The target is RsbW, a serine/threonine-protein kinase from the Terrabacteria group of bacteria. The site takes in a short stretch of helix, the neighbouring strands and loops, and the C-terminal tail.

Target: MSGSAVSEHRLDFASPPDDVSAVHDFLAGVWGTEPTVGPEDRMAFELALIELASNVVEHAGGGARVACSLDLAVTGDGLEARLTDDGRPTSVDPSAAALPDASAESGRGLALVGMVVDELRYERDGDRNRWTVRRGRAADGAAH

Starting nanobody: EVQLVESGGGLVQAGGSLRLSCVASGIEIQFTRMAWYRQPPGNERDWVATIGIIDTTYADSVKGRFTVSRDNAKNTLYLQMNSLEPEDTATYYCWDRFDKIWGQGTLVTVSS

The two are predicted to dock like this:
């Protein structure tokens, strides 16, 4: 955890049987306990996490179960999250998703995430995928 | 801790070019939204350009003349400034949006 944590939250889920509604419900709970997170930041971070979770669900691989954990921290600096799953490695590089390519469907979800967060990182750690996202609070500075 | 160090500023004639550098430590710039701002003498900081994770955007006043890039191996952000005008005179800063960290700035003076 970076900075002084205000709160830490964890969701464990698996596809099947879970889907991205588990993440949506989890975030609704987090926002209920964190009134200082403004609506712009809630919306941006929810978009990011739902899109990442959708990628995990879609890439679970032919009906095989994928176990996931989502760690979310609300800090003075903003929002930080890590999504870890035991699925197959992704071939999609977040930095490459910005390429002007006619095949926009394969990278369009990650492109949306990249537009609303300040950090987006993918790592393969042994047999696990790990996505890290961070977003600073909109009220704290310049919009750009 | 995050630190940003700008360099490459100096005195240049109108129409000339300079390349600014921002060396980062404590973050990996390839995964981080970074920006260039400038502060003209006696004025507030103005946004120049942002290099995001998937996109790069520019203020209208610098489009076509300035280019932002990264060298990930050196963890360094660049601002290539071409066709410089006296109005580009300012102290230039790089900025780490998430951590709210500014560099010390590097002065660019464009003479006519």
């Amino acid at each position: 955890m970076s900075g002084s944590a205000v709160s830490e939250h964890r969701l464990d889920f698996a596809s099947p049987p879970d889907d991205v509604s588990a993440v949506h419900d989890f975030l609704a709970g987090v926002w209920g306990t964190e009134p200082t997170v403004g609506p712009e930041d809630r919306m941006a971070f929810e978009l990011a996490l739902i899109e990442l979770a959708s990628n995990v669900v879609e890439h679970a691989g032919g009906g095989a179960r994928v176990a996931c954990s989502l760690d979310l921290a609300v800090t003075g600096d903003g929002l930080e999250a890590r999504l870890t799953d035991d699925g197959r490695p992704t071939s999609v590089d977040p930095s490459a998703a910005a390429l002007p390519d006619a095949s926009a469907e394969s990278g369009r979800g990650l492109a949306l995430v990249g537009m609303v967060v300040d950090e987006l990182r993918y790592e393969r750690d042994g047999d696990r995928n790990r996505w890290t996202v961070r977003r600073g609070r909109a009220a704290d500075g310049a919009a750009h | 801790e995050v630190q940003l160090v700008e360099s490459g500023g100096g005195l240049v004639q109108a129409g000339g070019s300079l390349r600014l550098s921002c060396v980062a430590s404590g973050i990996e710039i390839q995964f981080t939204r970074m920006a260039w701002y400038r502060q003209p003498p006696g004025n507030e900081r103005d946004w120049v350009a942002t290099i995001g994770i998937i996109d790069t955007t520019y203020a209208d006043s610098v489009k076509g003349r300035f280019t932002v890039s990264r060298d990930n191996a050196k963890n360094t952000l660049y601002l290539q400034m071409n066709s410089l005008e006296p109005e580009d005179t300012a102290t230039y800063y790089c900025w780490d949006r998430f951590d709210k960290i500014w560099g010390q700035g590097t002065l660019v003076t464009v003479s006519s």

Numbering is sequential along each chain, with no antibody scheme applied. Every structure and binding outcome here comes from computation rather than experiment. Mutations are always in the binder, and each candidate is compared with the baseline, the best design so far.

Bottom line on I53L: much poorer predicted binding. The binder's Ile53, in CDR2, rests against target Gly114, Glu119 and Leu120. Leucine only moves a branch along the side chain, yet the candidate cannot be placed reliably, and the contacts don't explain why.

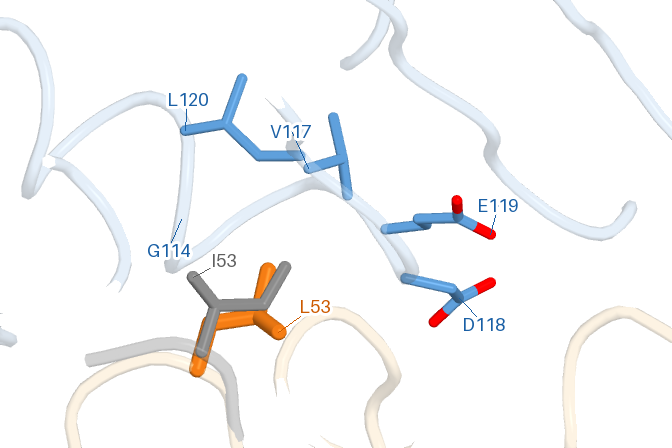
I53L beside target Gly114 and Val117 to Leu120, with the old side chain gray, the new one orange and target residues blue. Dashes in these pictures mark polar contacts in a single prediction; the text goes by what most predictions agree on, which may be fewer bonds.

E28G takes predicted binding neither up nor down. Glycine gives up a CDR1 salt bridge to target Arg121, while binder Phe31 picks up target Ser95 and binder Lys100 pairs with target Asp77. The bridge seems dispensable, or else compensated. The baseline stays.

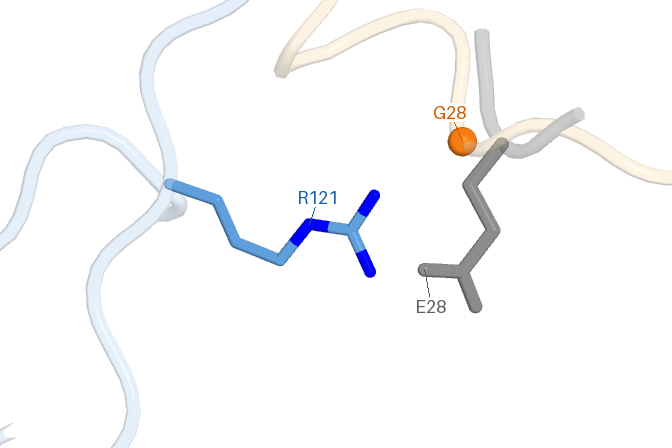
E28G near target Arg121.

Introducing F98E sharply decreases predicted affinity. In CDR3, Phe98 lies across target Asp77, Glu80, Asp118 and Arg134 to Gly136, whereas the glutamate version finds no convincing binding mode. A negative charge among three acidic residues is a plausible cause.

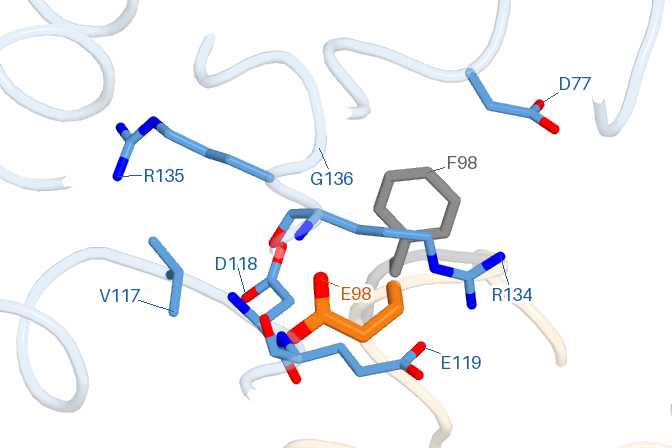
F98E laid onto the earlier design's pose, with target Asp77, Asp118 and Arg134 to Gly136.

With F31L, F98V and D99G together, the interaction is predicted to be strongly disfavoured, and no dependable complex emerges. In the baseline, CDR1's Phe31 leans on target Arg121 and makes a backbone hydrogen bond with target Leu120, while CDR3's Asp99 pairs with target Arg134. The candidate trades away two aromatic rings and that charge pair, so the blame can't be assigned.

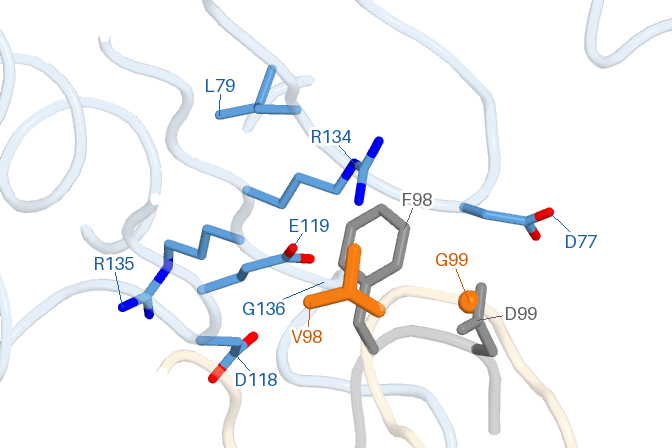
F98V and D99G with target Asp77, Asp118, Glu119 and Arg134.

For T32S, predicted binding is lower. Both threonine and serine at this CDR1 position only graze target Asp118 and Glu119, though binder Ile54 loses its contact with target Ala98. The missing methyl may help shape the loop, but direct contacts say little here.

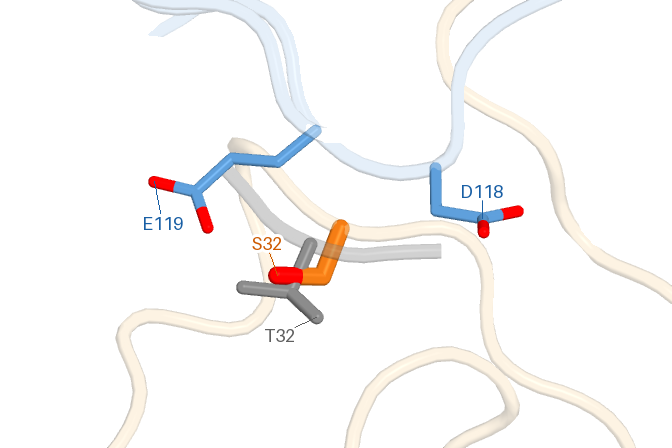
T32S beside target Asp118 and Glu119.

Bottom line on E28S: predicted binding is essentially unaffected. Serine merely brushes target Arg121, where glutamate forms a salt bridge. Together with the glycine result, this suggests the pair adds little, as is common when water competes for both charges. The starting design remains the baseline.

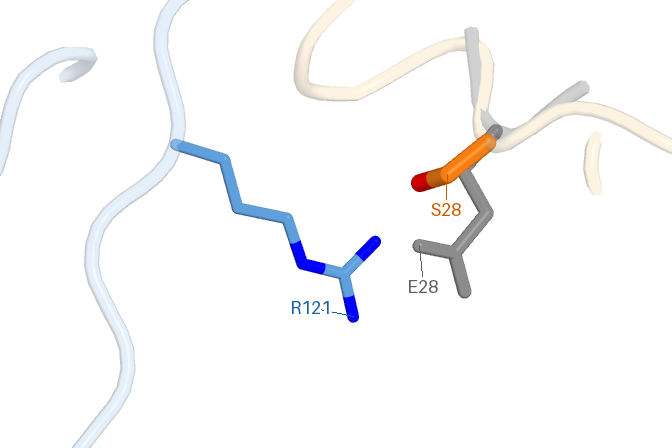
E28S near target Arg121.

R33K sends predicted binding steeply downward. CDR1's Arg33 hydrogen bonds to the backbone of target Gly114, Met115 and Val117, and holds target Asp118 through packing, a backbone hydrogen bond and a salt bridge. Lysine keeps the charge but yields no trustworthy pose, probably because one amino group cannot replace the broad, multi-donor guanidinium.

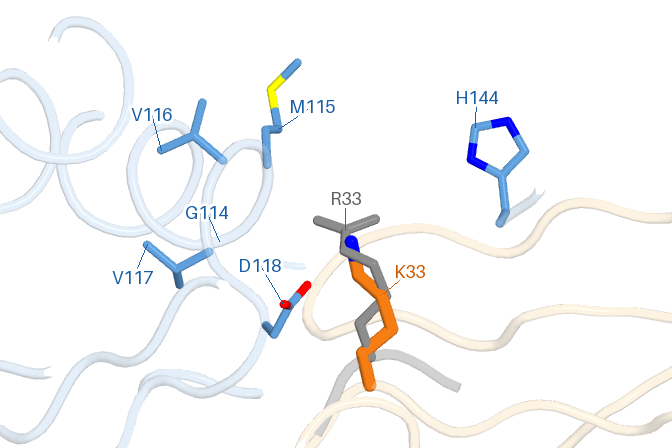
R33K with target Gly114 to Asp118 and His144.

Introducing R33G, W95F and R97H greatly decreases predicted affinity, leaving the binder's placement uncertain. Besides removing the Arg33 side chain, this replaces CDR3's Arg97, which also pairs with target Asp118, and Trp95, which skims target Ala142. Losing both charged partners of that aspartate is a likely reason, although no mutation is isolated.

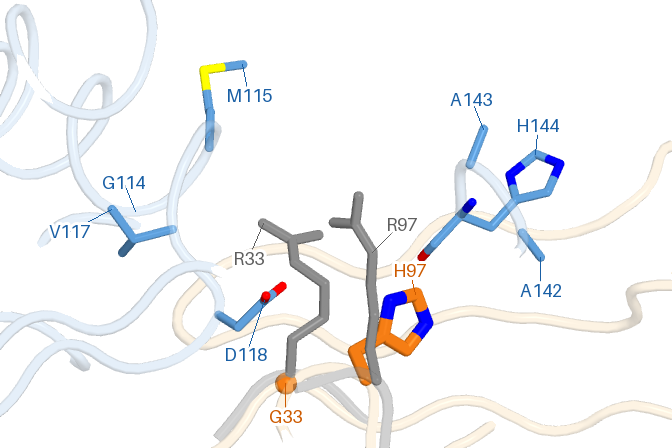
R97H and R33G laid onto the earlier design's pose, with target Gly114, Met115, Asp118 and Ala142 to His144.

Under the combination R97K, F98A and D99R, the interaction is predicted to be strongly favoured, and this becomes the baseline. Lys97 keeps the salt bridge to target Asp118, adds packing on target Ala143 and His144, and hydrogen bonds to the backbone of target Gly136. Ala98 touches only target Asp118 and Arg134, far less than the ring does.

Position 99 swaps partners. Aspartate pairs with target Arg134 but sits near target Asp77, whereas arginine pairs with target Glu119 and lies along Arg134 despite their shared charge. A smaller, more positive CDR3 may suit this acid-rich surface, though the credit belongs to the set.

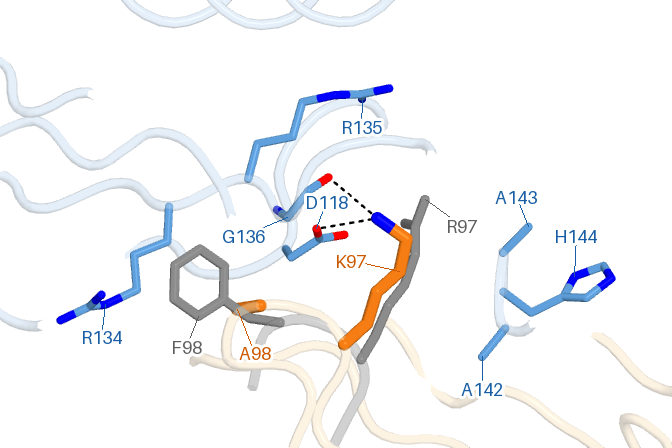
F98A and R97K with target Asp118, Arg134 to Gly136 and Ala142 to His144.

For F31W, I53S and K100H, predicted binding is far lower, with no credible docked arrangement. The set enlarges the ring beside target Arg121, puts a small polar group against target Gly114, Val117, Glu119 and Leu120, and removes a CDR3 lysine next to target Asp77. Crowding, lost packing or lost charge could each contribute.

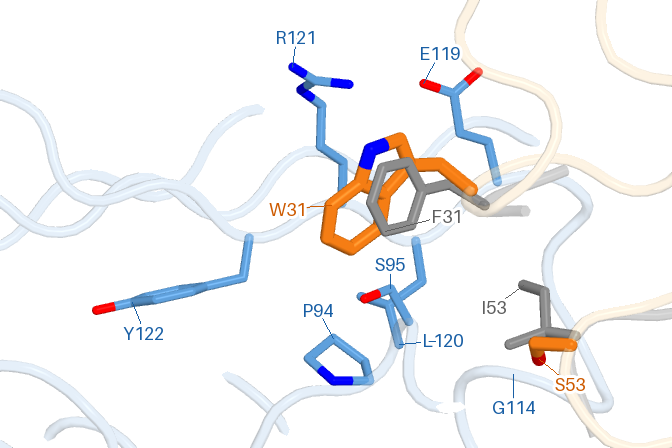
F31W and I53S with target Pro94, Ser95, Gly114 and Glu119 to Tyr122.

Bottom line on E28T, I54V and K97R: predicted binding is about the same. Thr28 gives up the salt bridge to target Arg121. In CDR2, Val54 meets the same target helix residues as isoleucine: Ala111, Gly114 and Met115. Arg97 keeps target Asp118 and adds a hydrogen bond to the backbone of target Ala143. Gains and losses could be cancelling, and the baseline is unchanged.

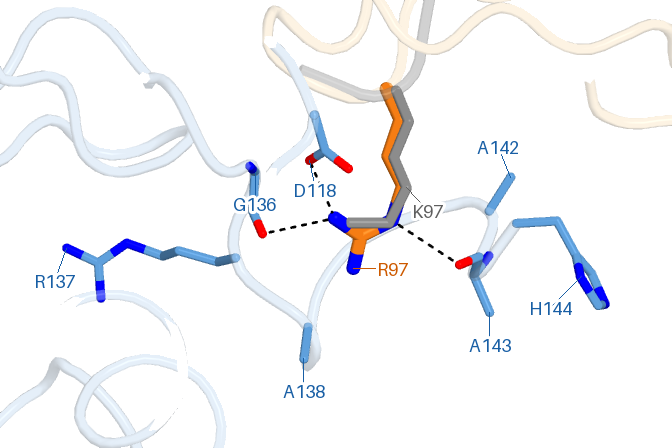
K97R with target Asp118, Gly136 to Ala138 and Ala142 to His144.

F31A moves predicted binding downward. Alanine retains the backbone hydrogen bond with target Leu120 and still touches target Arg121. The partners are the same, so the difference presumably lies in how much less surface a methyl covers than a phenyl ring.

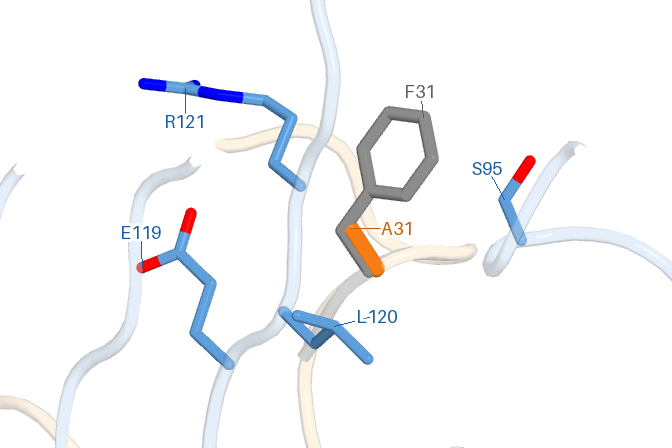
F31A with target Ser95 and Glu119 to Arg121.

Introducing I53L into the current baseline leaves predicted affinity roughly unchanged, and it is not carried forward. Leucine keeps target Gly114, Val117 and Glu119 and trades Leu120 for Asp118, while binder Thr32 gains a hydrogen bond to target Glu119. The same mutation fares far worse in the starting design, so the remodelled CDR3 may make the interface more forgiving.

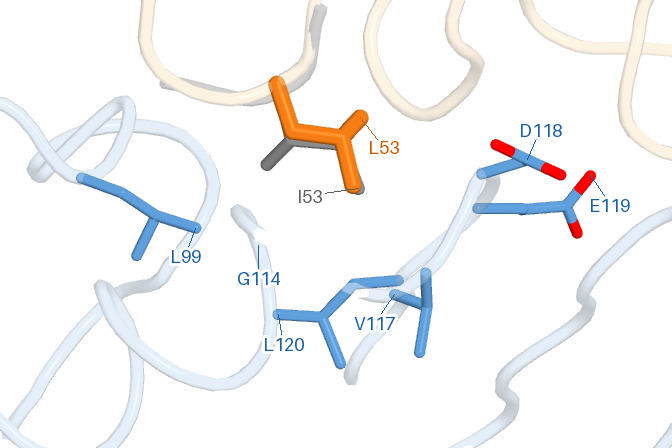
I53L with target Leu99, Gly114 and Val117 to Leu120.

With K97R alone, the interaction is predicted to be favoured, giving a new baseline. Arginine keeps the salt bridge to target Asp118, and its hydrogen bond goes to the backbone of target Ala143 instead of Gly136. Binder Trp95 and Arg33 now bond to the backbone of target Ala142 and His144, respectively, with Arg33 giving up its bond to target Val117 and its salt bridge to Asp118.

A better hold on the tail seems to outweigh those losses. The result also hints that E28T, I54V or both offset this gain in the earlier combination.

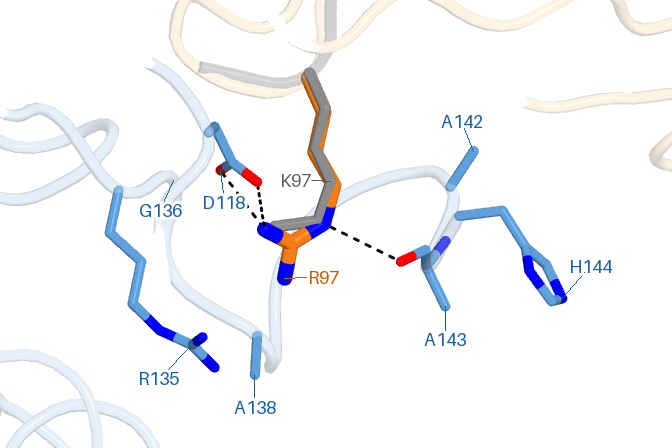
K97R with target Asp118, Arg135, Gly136 and Ala142 to His144.

For I53F, predicted binding is much lower. The ring keeps all of isoleucine's partners and adds target Asp118, but binder Ile54 loses target Gly114, and binder Arg33 and Thr50 lose their hydrogen bonds to target His144. Arg33 returns to the region around target Asp118. The extra bulk probably shifts the binder, so touching more residues need not mean fitting better.

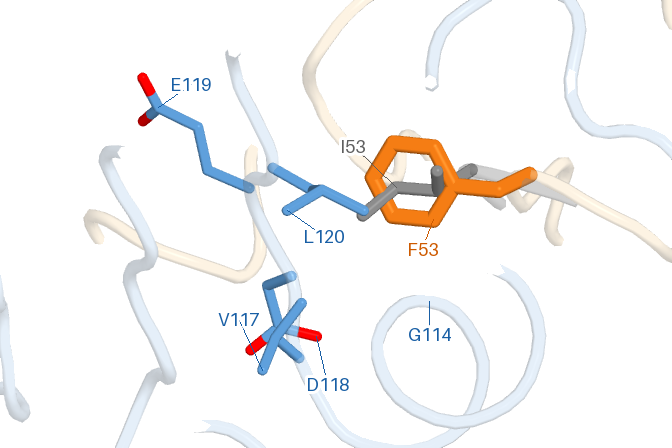
I53F with target Gly114 and Val117 to Leu120.

Bottom line on R33Y, R97N and R99G: far poorer predicted binding, and no well-defined complex. These three arginines engage target Asp118, Glu119 and the tail backbone in the baseline. Neutral replacements cannot form salt bridges, which is a likely explanation, though their separate costs are unknown.

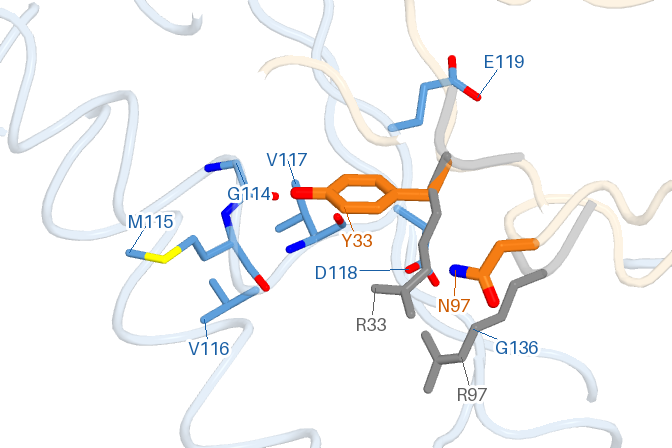
R97N and R33Y laid onto the earlier design's pose, with target Gly114 to Glu119 and Gly136.

I54D pushes predicted binding sharply downward. Isoleucine sits snugly on target Ala111, Gly114 and Met115, which aspartate hardly reaches. Binder Arg33 and Tyr37 also lose their hydrogen bonds to target His144. This nonpolar helix face offers nothing to repay stripping water from a carboxylate, which would explain why valine seems tolerable and aspartate does not.

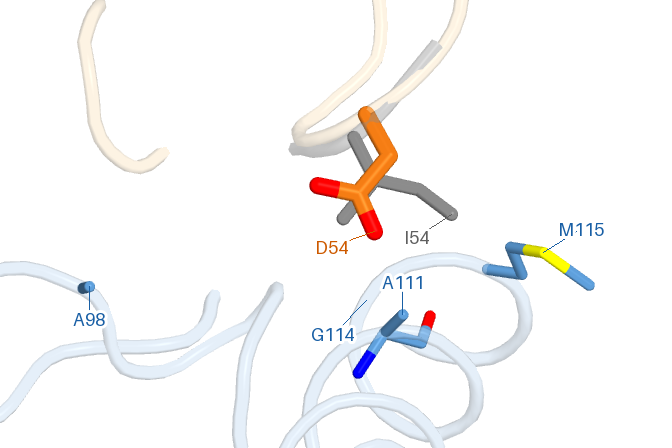
I54D with target Ala98, Ala111, Gly114 and Met115.

The best design overall comes from the standalone K97R candidate. With position 97 back to arginine, it differs from the start only by F98A and D99R. It is predicted to bind far better, with a confidently modelled interface.

Final nanobody: EVQLVESGGGLVQAGGSLRLSCVASGIEIQFTRMAWYRQPPGNERDWVATIGIIDTTYADSVKGRFTVSRDNAKNTLYLQMNSLEPEDTATYYCWDRARKIWGQGTLVTVSS

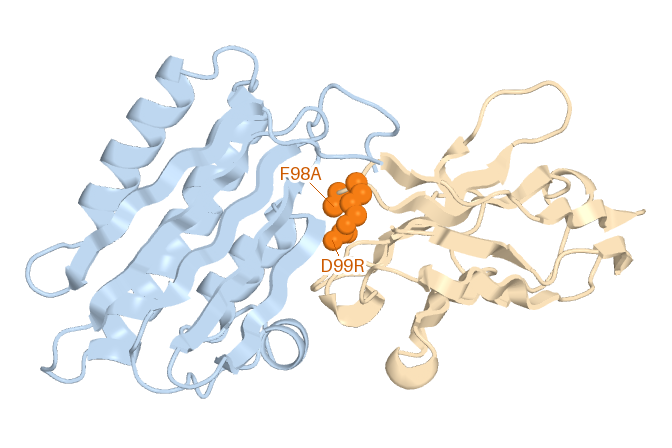
The whole final complex, with the target pale blue, the binder pale orange and the side chains that differ from the start as orange spheres.

So what does this target want? The predictions favour arginines at binder positions 33 and 97, around target Asp118 and the tail backbone, and a small residue at 98 together with an arginine at 99 that reaches target Glu119. They favour medium-sized aliphatic side chains at 53 and 54 against the helix and adjoining strand, phenylalanine at 31 and threonine at 32. Binder Tyr37, Trp47, Thr50, Trp95 and Trp102 also hold the tail in the final model, though none is tested alone. Position 28 looks permissive.

The changes to avoid, by these predictions, are acids at 54 or 98, phenylalanine at 53, alanine at 31, and stripping out the arginines. Even lysine is a poor substitute at 33 in the starting design.